Client: My target is a tetratricopeptide repeat protein from Klebsiella, possibly just one domain of it, and I have a 94-residue minibinder to start from.

Target: MANSRVYYTSCDCYSTTSDRDSQLSKLKAAGENGDVEAQYALGLMYLYGEILDVDYQQAKIWYEKAAAQNDAQAQFELGVMNERGEGGNINTGQAITWFGLACKNGHKEGCKCQEYLLKSKGISE

Starting binder: DRERKERRLRAAERAAEILENALEGEKDPERRRALAQIIIAVDILENLIRKEPPDRERIRYLLADILRNLKEWFPDDEEPQRALEILEDLAEDV

The predicted pose of the binder on its target:
């Protein structure tokens, strides 16, 4: 069963088709053209390996594109990836930075994660 | 087994239907975006559940993310909270 629901992106490019390669192609094109929801979806797909094998480096690339457009959920996910060392070494400093950006953009759990990590490094005041 | 997989898929599909209906009524741009992102995650969840063998750890990880985002963006909304309850039961089943 390969048919996917129509996803709500600004271009409707992730739709119910019978061909997953075509869906991925459309999402990649939309993401390259700046569709932030497509960029986020690509990050998820590479992180969880739904269409493609898990590829943390590609997940980071796509999440970073969405985060550069202030997508708070993508910023939060980058924080989690850096805290877990997904696609590299654990980088708590970078995680704090991403969680702080997510917090600034309204992501409440990002605020909590940033505070927690600052406290664990002895930076809390 | 096959009965468990079908039960899990039905739960994810019901949650997705509820969230899609909530999206149709949501007018706030940020909340619409959050719902759309959660719906995408539920579709990925359905596909992970279909895989043989299922990667149980990834299913749990994705479910935790979905539940966290539902609580973050829709803590007081009746429809998303119904979807959250369904997905919480799914997480206990996995």
């Amino acid at each position: 069963m390969a048919n996917s629901r129509v996803y709500y992106t600004s271009c409707d490019c992730y739709s119910t088709t019978s061909d997953r390669d075509s869906q991925l192609s459309k999402l990649k094109a939309a993401g390259e053209n700046g569709d932030v929801e497509a960029q986020y979806a690509l990050g998820l797909m590479y992180l969880y390996g739904e269409i493609l094998d898990v590829d943390y480096q590609q997940a980071k690339i796509w999440y970073e594109k969405a985060a550069a457009q202030n997508d708070a959920q993508a910023q939060f996910e980058l924080g989690v990836m850096n805290e877990r060392g997904e696609g590299g070494n654990i980088n708590t400093g970078q995680a704090i930075t991403w969680f702080g950006l997510a917090c600034k953009n309204g992501h409440k759990e990002g605020c909590k994660c940033q505070e927690y990590l600052l406290k664990s490094k002895g930076i809390s005041e | 087994d096959r009965e468990r997989k079908e039960r899990r898929l039905r739960a994810a599909e019901r949650a997705a239907e509820i969230l899609e209906n909530a999206l149709e009524g949501e007018k706030d741009p940020e909340r619409r975006r959050a719902l759309a992102q959660i719906i995408i995650a539920v579709d990925i969840l359905e596909n992970l559940i279909r895989k043989e063998p299922p990667d149980r750890e990834r299913i749990r990880y994705l479910l935790a993310d979905i539940l966290r985002n539902l609580k973050e963006w829709f803590p007081d909304d009746e429809e998303p909270q119904r979807a959250l309850e369904i997905l919480e039961d799914l997480a206990e089943d996995v």

What is the site like?

Consultant: It spans several target helices and nearby loops, mixing aromatic and nonpolar residues such as Y7, Y40, L44 and Y48 with charged ones such as R5, E50, D71, E77 and R84. The binder meets it mainly through helices 2 and 3. All structures and binding effects here are computational predictions, with no experiments behind them. Each variant is compared with its parent, the best design so far.

Client: If the binder carried Q37→S, would it lose grip on the target?

Consultant: Yes, its predicted grip loosens. Q37, in helix 2, lies against target Y40 and hydrogen-bonds to D71 and Q73. The variant has no reliable docked structure, but serine is probably too short to reach those partners.

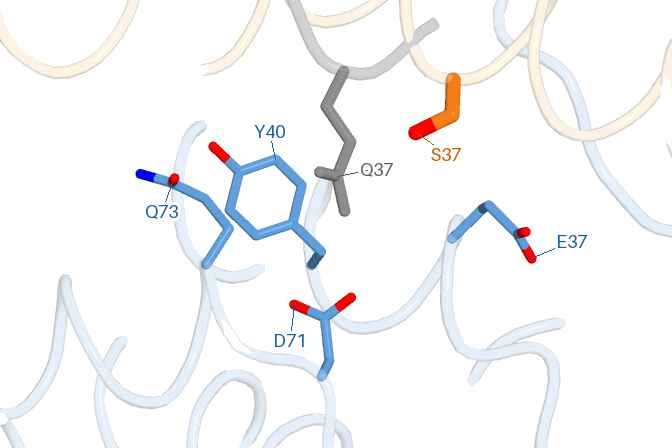
Binder Q37→S near target Y40, D71 and Q73, with the old side chain gray, the new one orange and target residues blue. Only one of the repeated predictions is pictured each time, with dashes for its possible hydrogen bonds; only those that persist from model to model count as bonds in the text.

Client: Is binding lost with D65→H + E72→V, in helix 3?

Consultant: No, predicted binding is roughly preserved. D65 sits near the like-charged target E77, whereas histidine hydrogen-bonds to E77 and Y40. Valine touches target E109 but gives up glutamate's hydrogen bonds to the K108 and E109 backbone. A gain may be cancelling a loss, and the parent stays.

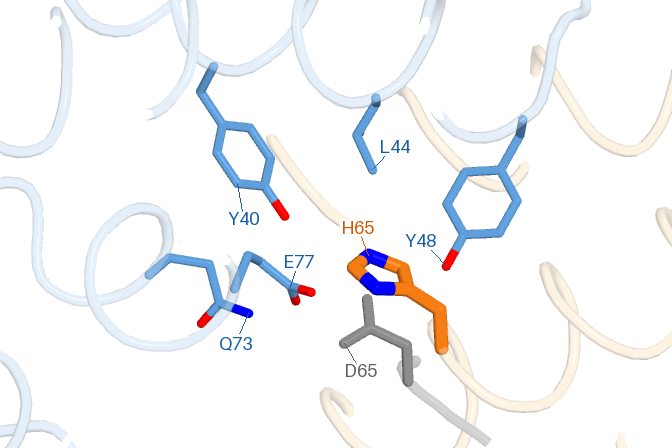
Binder D65→H near target Y40, Y48 and E77.

Client: Hypothetically, would D43→E make the binder worse or better?

Consultant: Neither, by prediction. D43, in helix 2, rests on target Y7 near the acidic E50. The longer glutamate hydrogen-bonds to target T9 instead, apparently an even trade, so it is not kept.

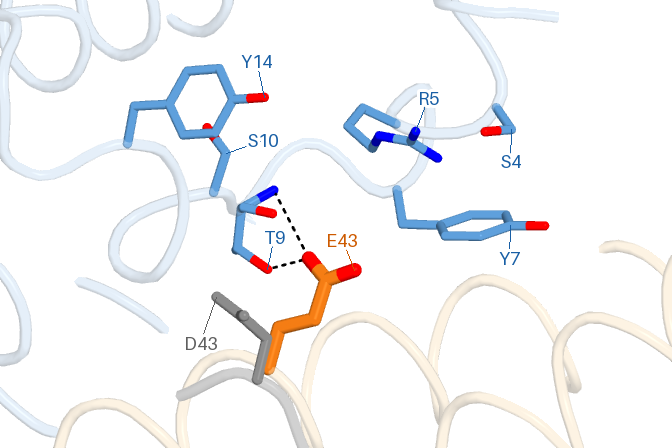
Binder D43→E near target Y7 and T9.

Client: Would swapping the parent for the K51→E variant improve our hit?

Consultant: No, it is a predicted setback. K51, in the loop after helix 2, hydrogen-bonds to the backbone of target G49. The variant's placement is uncertain, but glutamate cannot donate that bond and would bring negative charge toward target E50.

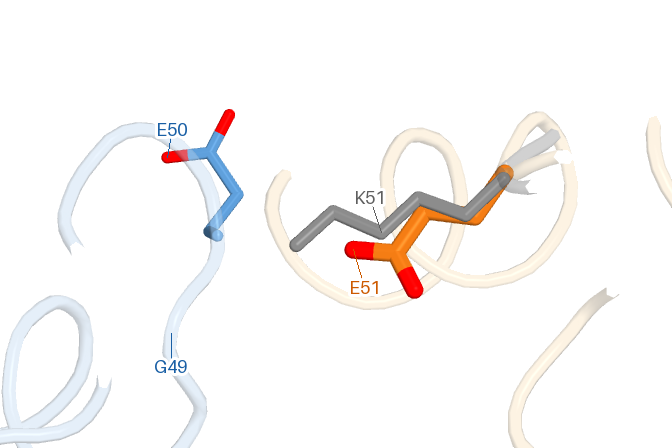
Binder K51→E near target G49 and E50.

Client: Would an E46→Q + L62→Q variant lose its grip?

Consultant: Yes, the modelled grip loosens greatly, and no dependable pose emerges. E46, in helix 2, forms a salt bridge with target R5, while L62, in helix 3, leans on target Y48. The glutamines remove a charge pair and a nonpolar contact together, so either could be responsible.

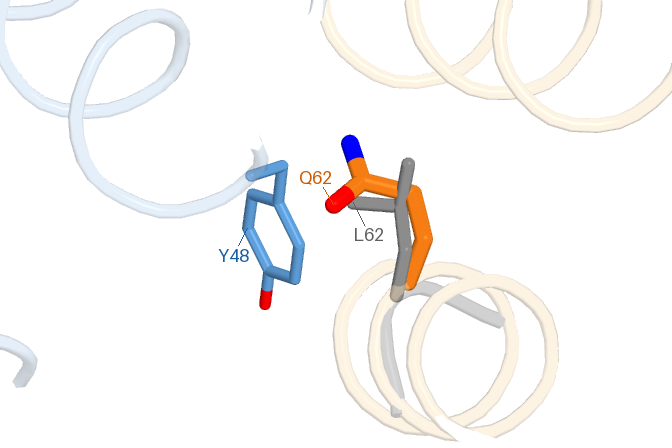
Binder L62→Q beside target Y48, with the variant laid onto the parent's pose.

Client: Is binding lost with R33→K?

Consultant: No, predicted binding improves. R33, in helix 2, touches target V36 and pairs with D71. Lysine keeps only the salt bridge, so the contacts don't explain the gain. This variant becomes the parent.

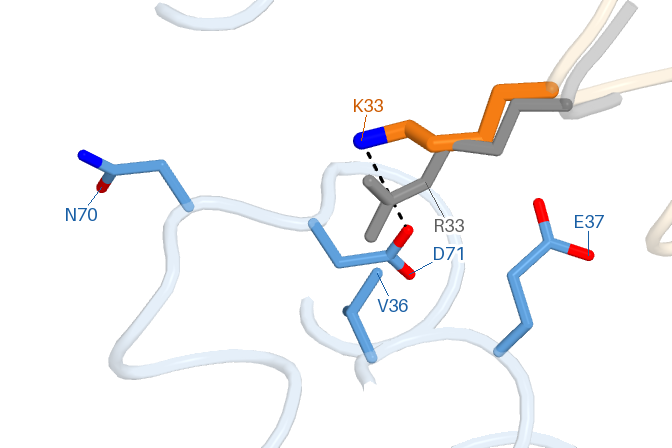
Binder R33→K near target V36 and D71.

Client: Would L48→I + R68→E make it worse or better?

Consultant: Worse, in the prediction, with no trustworthy pose. L48, in helix 2, only grazes target Y48 and E50. R68, in helix 3, lies against target F76 and E109, where an acid could be repelled. I suspect the charge reversal, though neither change is isolated.

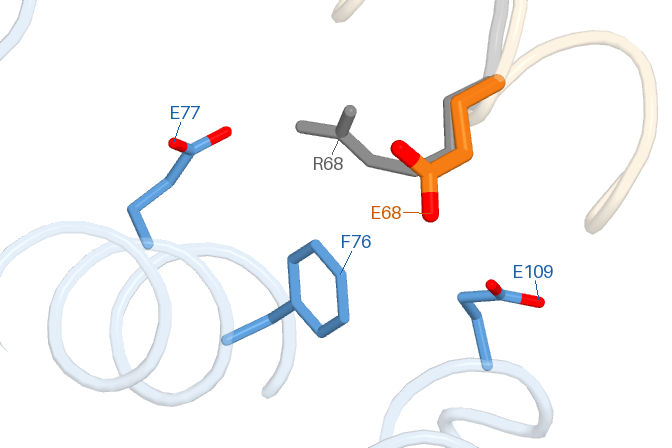
Binder R68→E near target F76, E77 and E109, with the variant laid onto the parent's pose.

Client: Would replacing the parent with I44→Q be an improvement?

Consultant: No, it is a large predicted setback. I44, in helix 2, nestles against target L44, M45 and E50. The variant cannot be placed with confidence, plausibly because a polar amide is costly to bury against leucine and methionine.

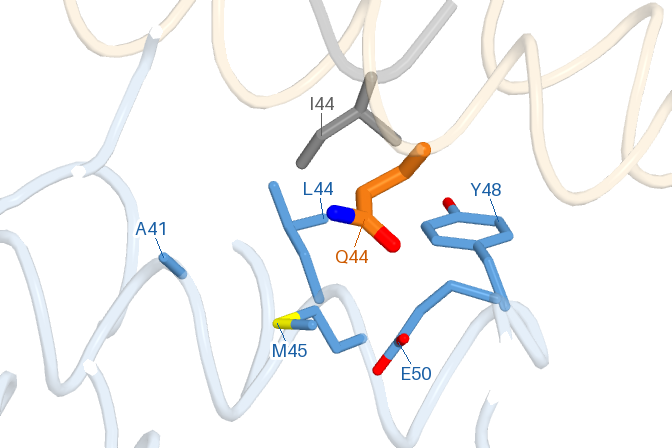
Binder I44→Q near target L44, M45 and E50.

Client: If R58→K were made, would the grip weaken?

Consultant: Yes, it is expected to weaken. R58, in helix 3, contacts target Y48 and V54, while lysine retains only Y48. The charge is unchanged, so arginine's reach and broad, flat tip may be what counts.

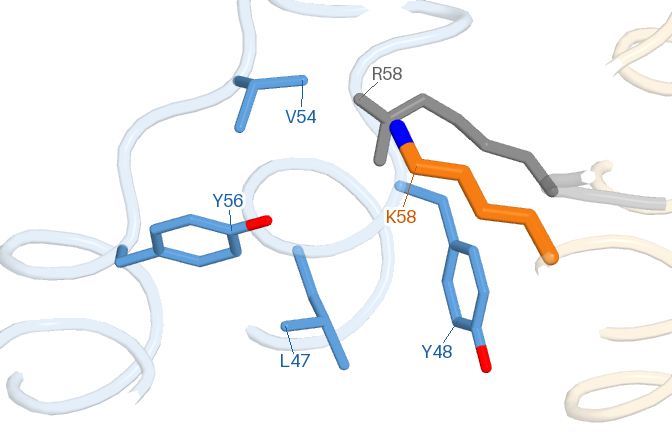
Binder R58→K near target Y48 and V54.

Client: Does E72→F cost us binding?

Consultant: Yes, predicted binding declines sharply, leaving no credible pose. E72 lies along target H107 and K108 and hydrogen-bonds to the K108 and E109 backbone, which phenylalanine cannot do. Valine also lacks those bonds yet is tolerated alongside D65→H, so the ring's bulk may add to the problem.

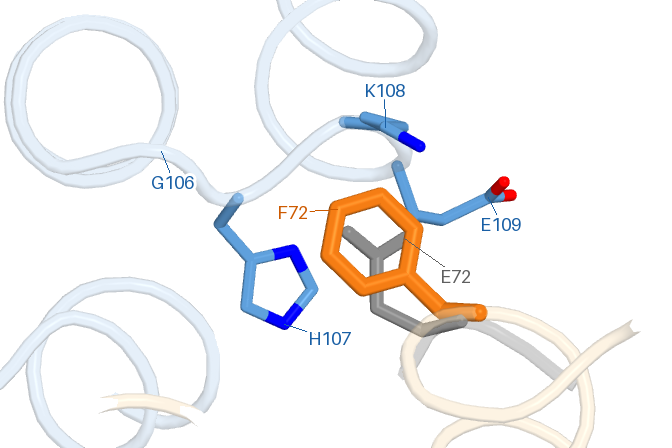
Binder E72→F near target H107, K108 and E109, with the variant laid onto the parent's pose.

Client: Would Q37→R + D43→Q leave the binder worse or better?

Consultant: Better, as computed. Arginine keeps the contact with target Y40 and replaces glutamine's hydrogen bond to D71 with salt bridges to D71 and E37. D43 only brushes target R20 in this parent, whereas Q43 settles against Y7. Some helix 3 contacts drop away. A positive charge suits that acidic patch, but the credit belongs to the pair, and both carry forward.

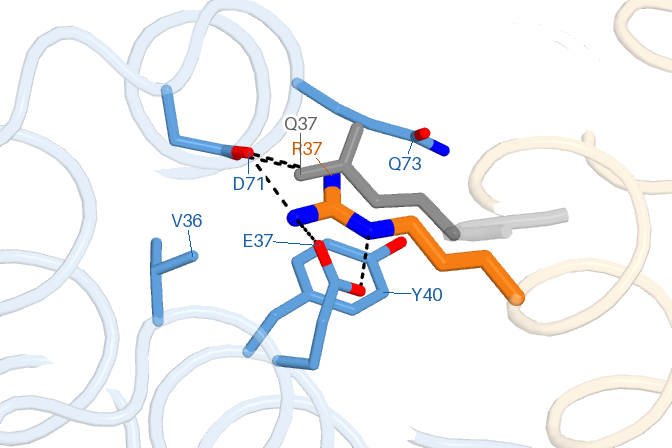
Binder Q37→R near target E37, Y40 and D71.

Client: Would moving to I40→F + D65→Q improve our hit?

Consultant: Yes, it is a predicted improvement. I40, in helix 2, touches only target Y7 here, while phenylalanine spreads across Y7, Y8, A41, L44 and M45. Q65 removes the like-charge pairing with target E77 and hydrogen-bonds to Y40, Y48 and E77. Fuller packing and better polar matching may both help, even though binder E20 loses its salt bridge to target R5. Both changes join the parent.

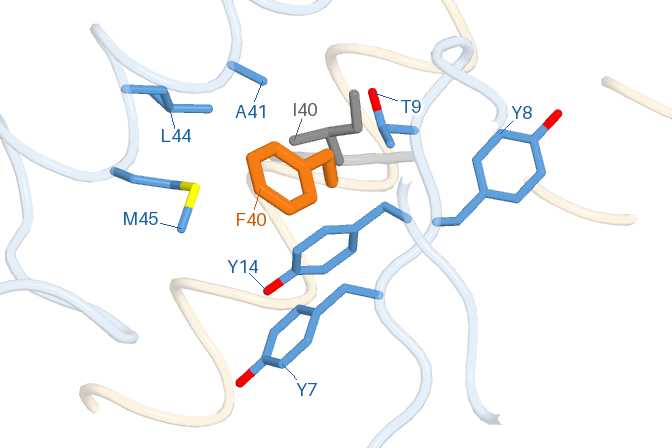
Binder I40→F near target Y7, Y8, A41, L44 and M45.

Client: With F40→Y + N47→H, would the binder lose grip?

Consultant: Yes, its modelled grip loosens. Tyrosine keeps most of phenylalanine's contacts but loses target Y8 and brings a hydroxyl into a largely nonpolar pocket. N47, in helix 2, hydrogen-bonds to target Y7 and E50; histidine keeps the E50 bond and touches Y14, but drops Y7. Binder R58 also loses its bond to the target L47 backbone. Either change could be at fault.

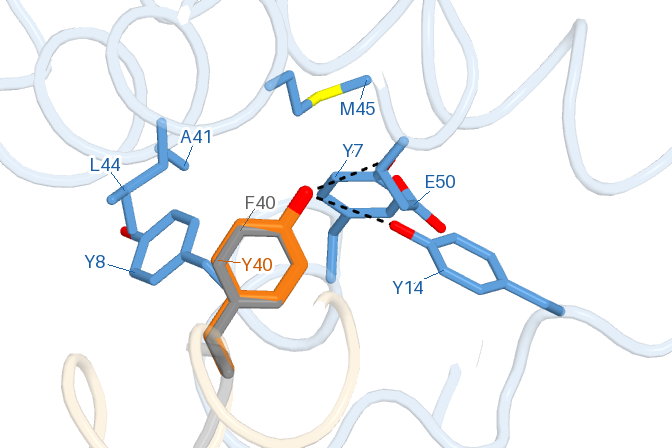
Binder F40→Y near target Y7, Y8, L44 and M45.

Client: Is binding lost with I44→W?

Consultant: Yes, predicted binding falls steeply. Tryptophan keeps isoleucine's contacts with target L44 and E50 and adds M45. However, binder N47 loses its hydrogen bond to target E50, and binder Q65 loses those to Y40 and Y48. The large ring probably wedges its neighbours out of position.

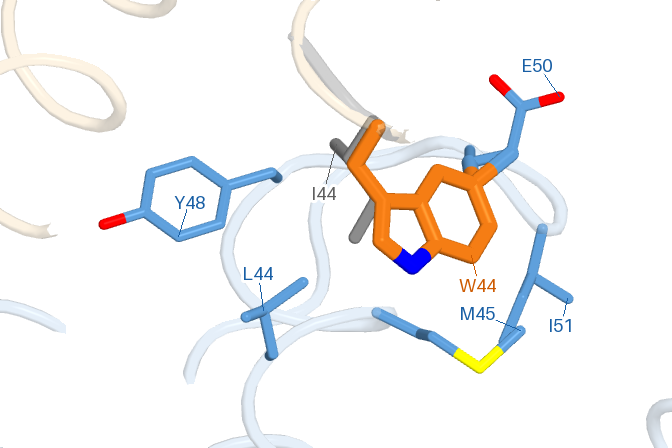
Binder I44→W near target L44, M45 and E50.

Client: Would N47→M make binding worse or better?

Consultant: Neither, according to the prediction. Methionine exchanges the hydrogen bonds to target Y7 and E50 for packing against E50 and I51, while binder K51 switches from the target G49 backbone to a salt bridge with E50. These seem to balance, and the parent keeps N47.

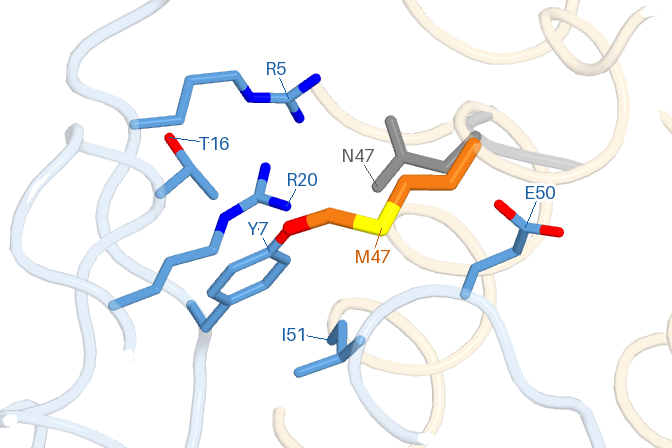
Binder N47→M near target Y7, E50 and I51.

Client: Would the A36→F + R37→M variant be an upgrade on the parent?

Consultant: No, it is a major predicted setback. A36, in helix 2, sits against target Y8 and S10, and phenylalanine retains only Y8. Methionine touches target Y40 and A41 but cannot form arginine's salt bridges to E37 and D71. The binder shifts, and its F40 leaves target Y7. Added bulk, lost charge or both could be the cause.

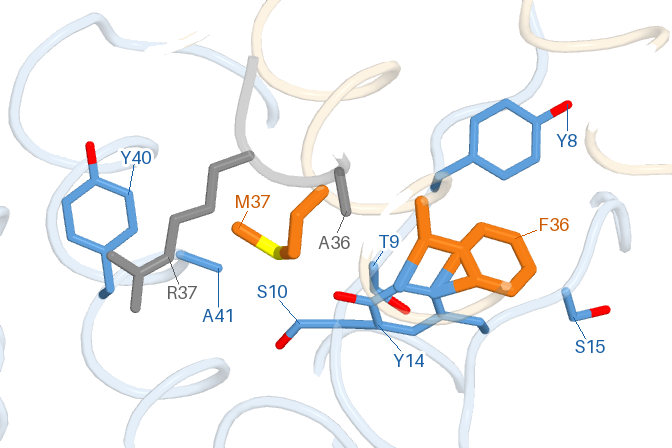
Binder A36→F + R37→M near target Y8, S10, Y40 and A41.

Client: If Y61→R were made, would the binder lose grip?

Consultant: No, its predicted grip tightens. Y61, in helix 3, rests against target Y48 and R84 and hydrogen-bonds to E86. Arginine still touches Y48 and R84, adds hydrogen bonds to Y48 and forms a salt bridge with E86. Binder E57 now pairs with target R84, perhaps offsetting the neighbouring positive charges, and binder E20 regains target R5. This change is kept.

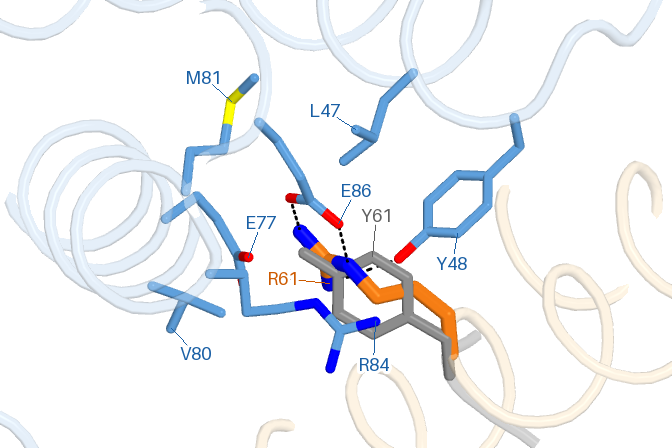
Binder Y61→R near target Y48, R84 and E86.

Client: Which design comes out best overall?

Consultant: The one carrying R33→K + Q37→R + I40→F + D43→Q + Y61→R + D65→Q. It is predicted to bind far better than the start, with a confidently modelled interface.

Final binder: DRERKERRLRAAERAAEILENALEGEKDPERRKALARIIFAVQILENLIRKEPPDRERIRRLLAQILRNLKEWFPDDEEPQRALEILEDLAEDV

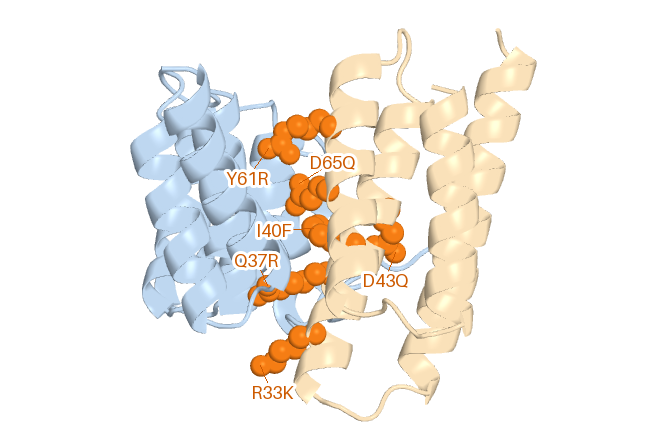
The final complex, with the target pale blue, the binder pale orange and side chains that differ from the start as orange spheres.

Client: So what does this target want from a binder?

Consultant: The predictions favor a closely fitted nonpolar centre on helix 2. Binder F40 covers target Y7, A41, L44 and M45, and binder I44 supplies a medium-sized hydrophobic side chain beside it.

Around that centre, they favor matched charges and hydrogen bonds. On helix 2, that means lysine at 33, arginine at 37 facing target E37 and D71, and neutral glutamine at 43 by target Y7. In the following loop, lysine at 51 reaches target G49. On helix 3, arginines at 58 and 61 flank target Y48, with 61 also pairing with E86. Glutamine at 65 links target Y40, Y48 and E77, and glutamate at 72 holds the target backbone at K108 and E109. Binder E46, L62 and R68 look worth keeping, although each is only changed as part of a pair, while position 47 accepts asparagine or methionine.

The predictions disfavor glutamine or tryptophan at binder position 44, serine at 37, an acid at 51, lysine at 58 and phenylalanine at 72. Extra bulk seems to help only where there is room for it without displacing the surrounding hydrogen bonds.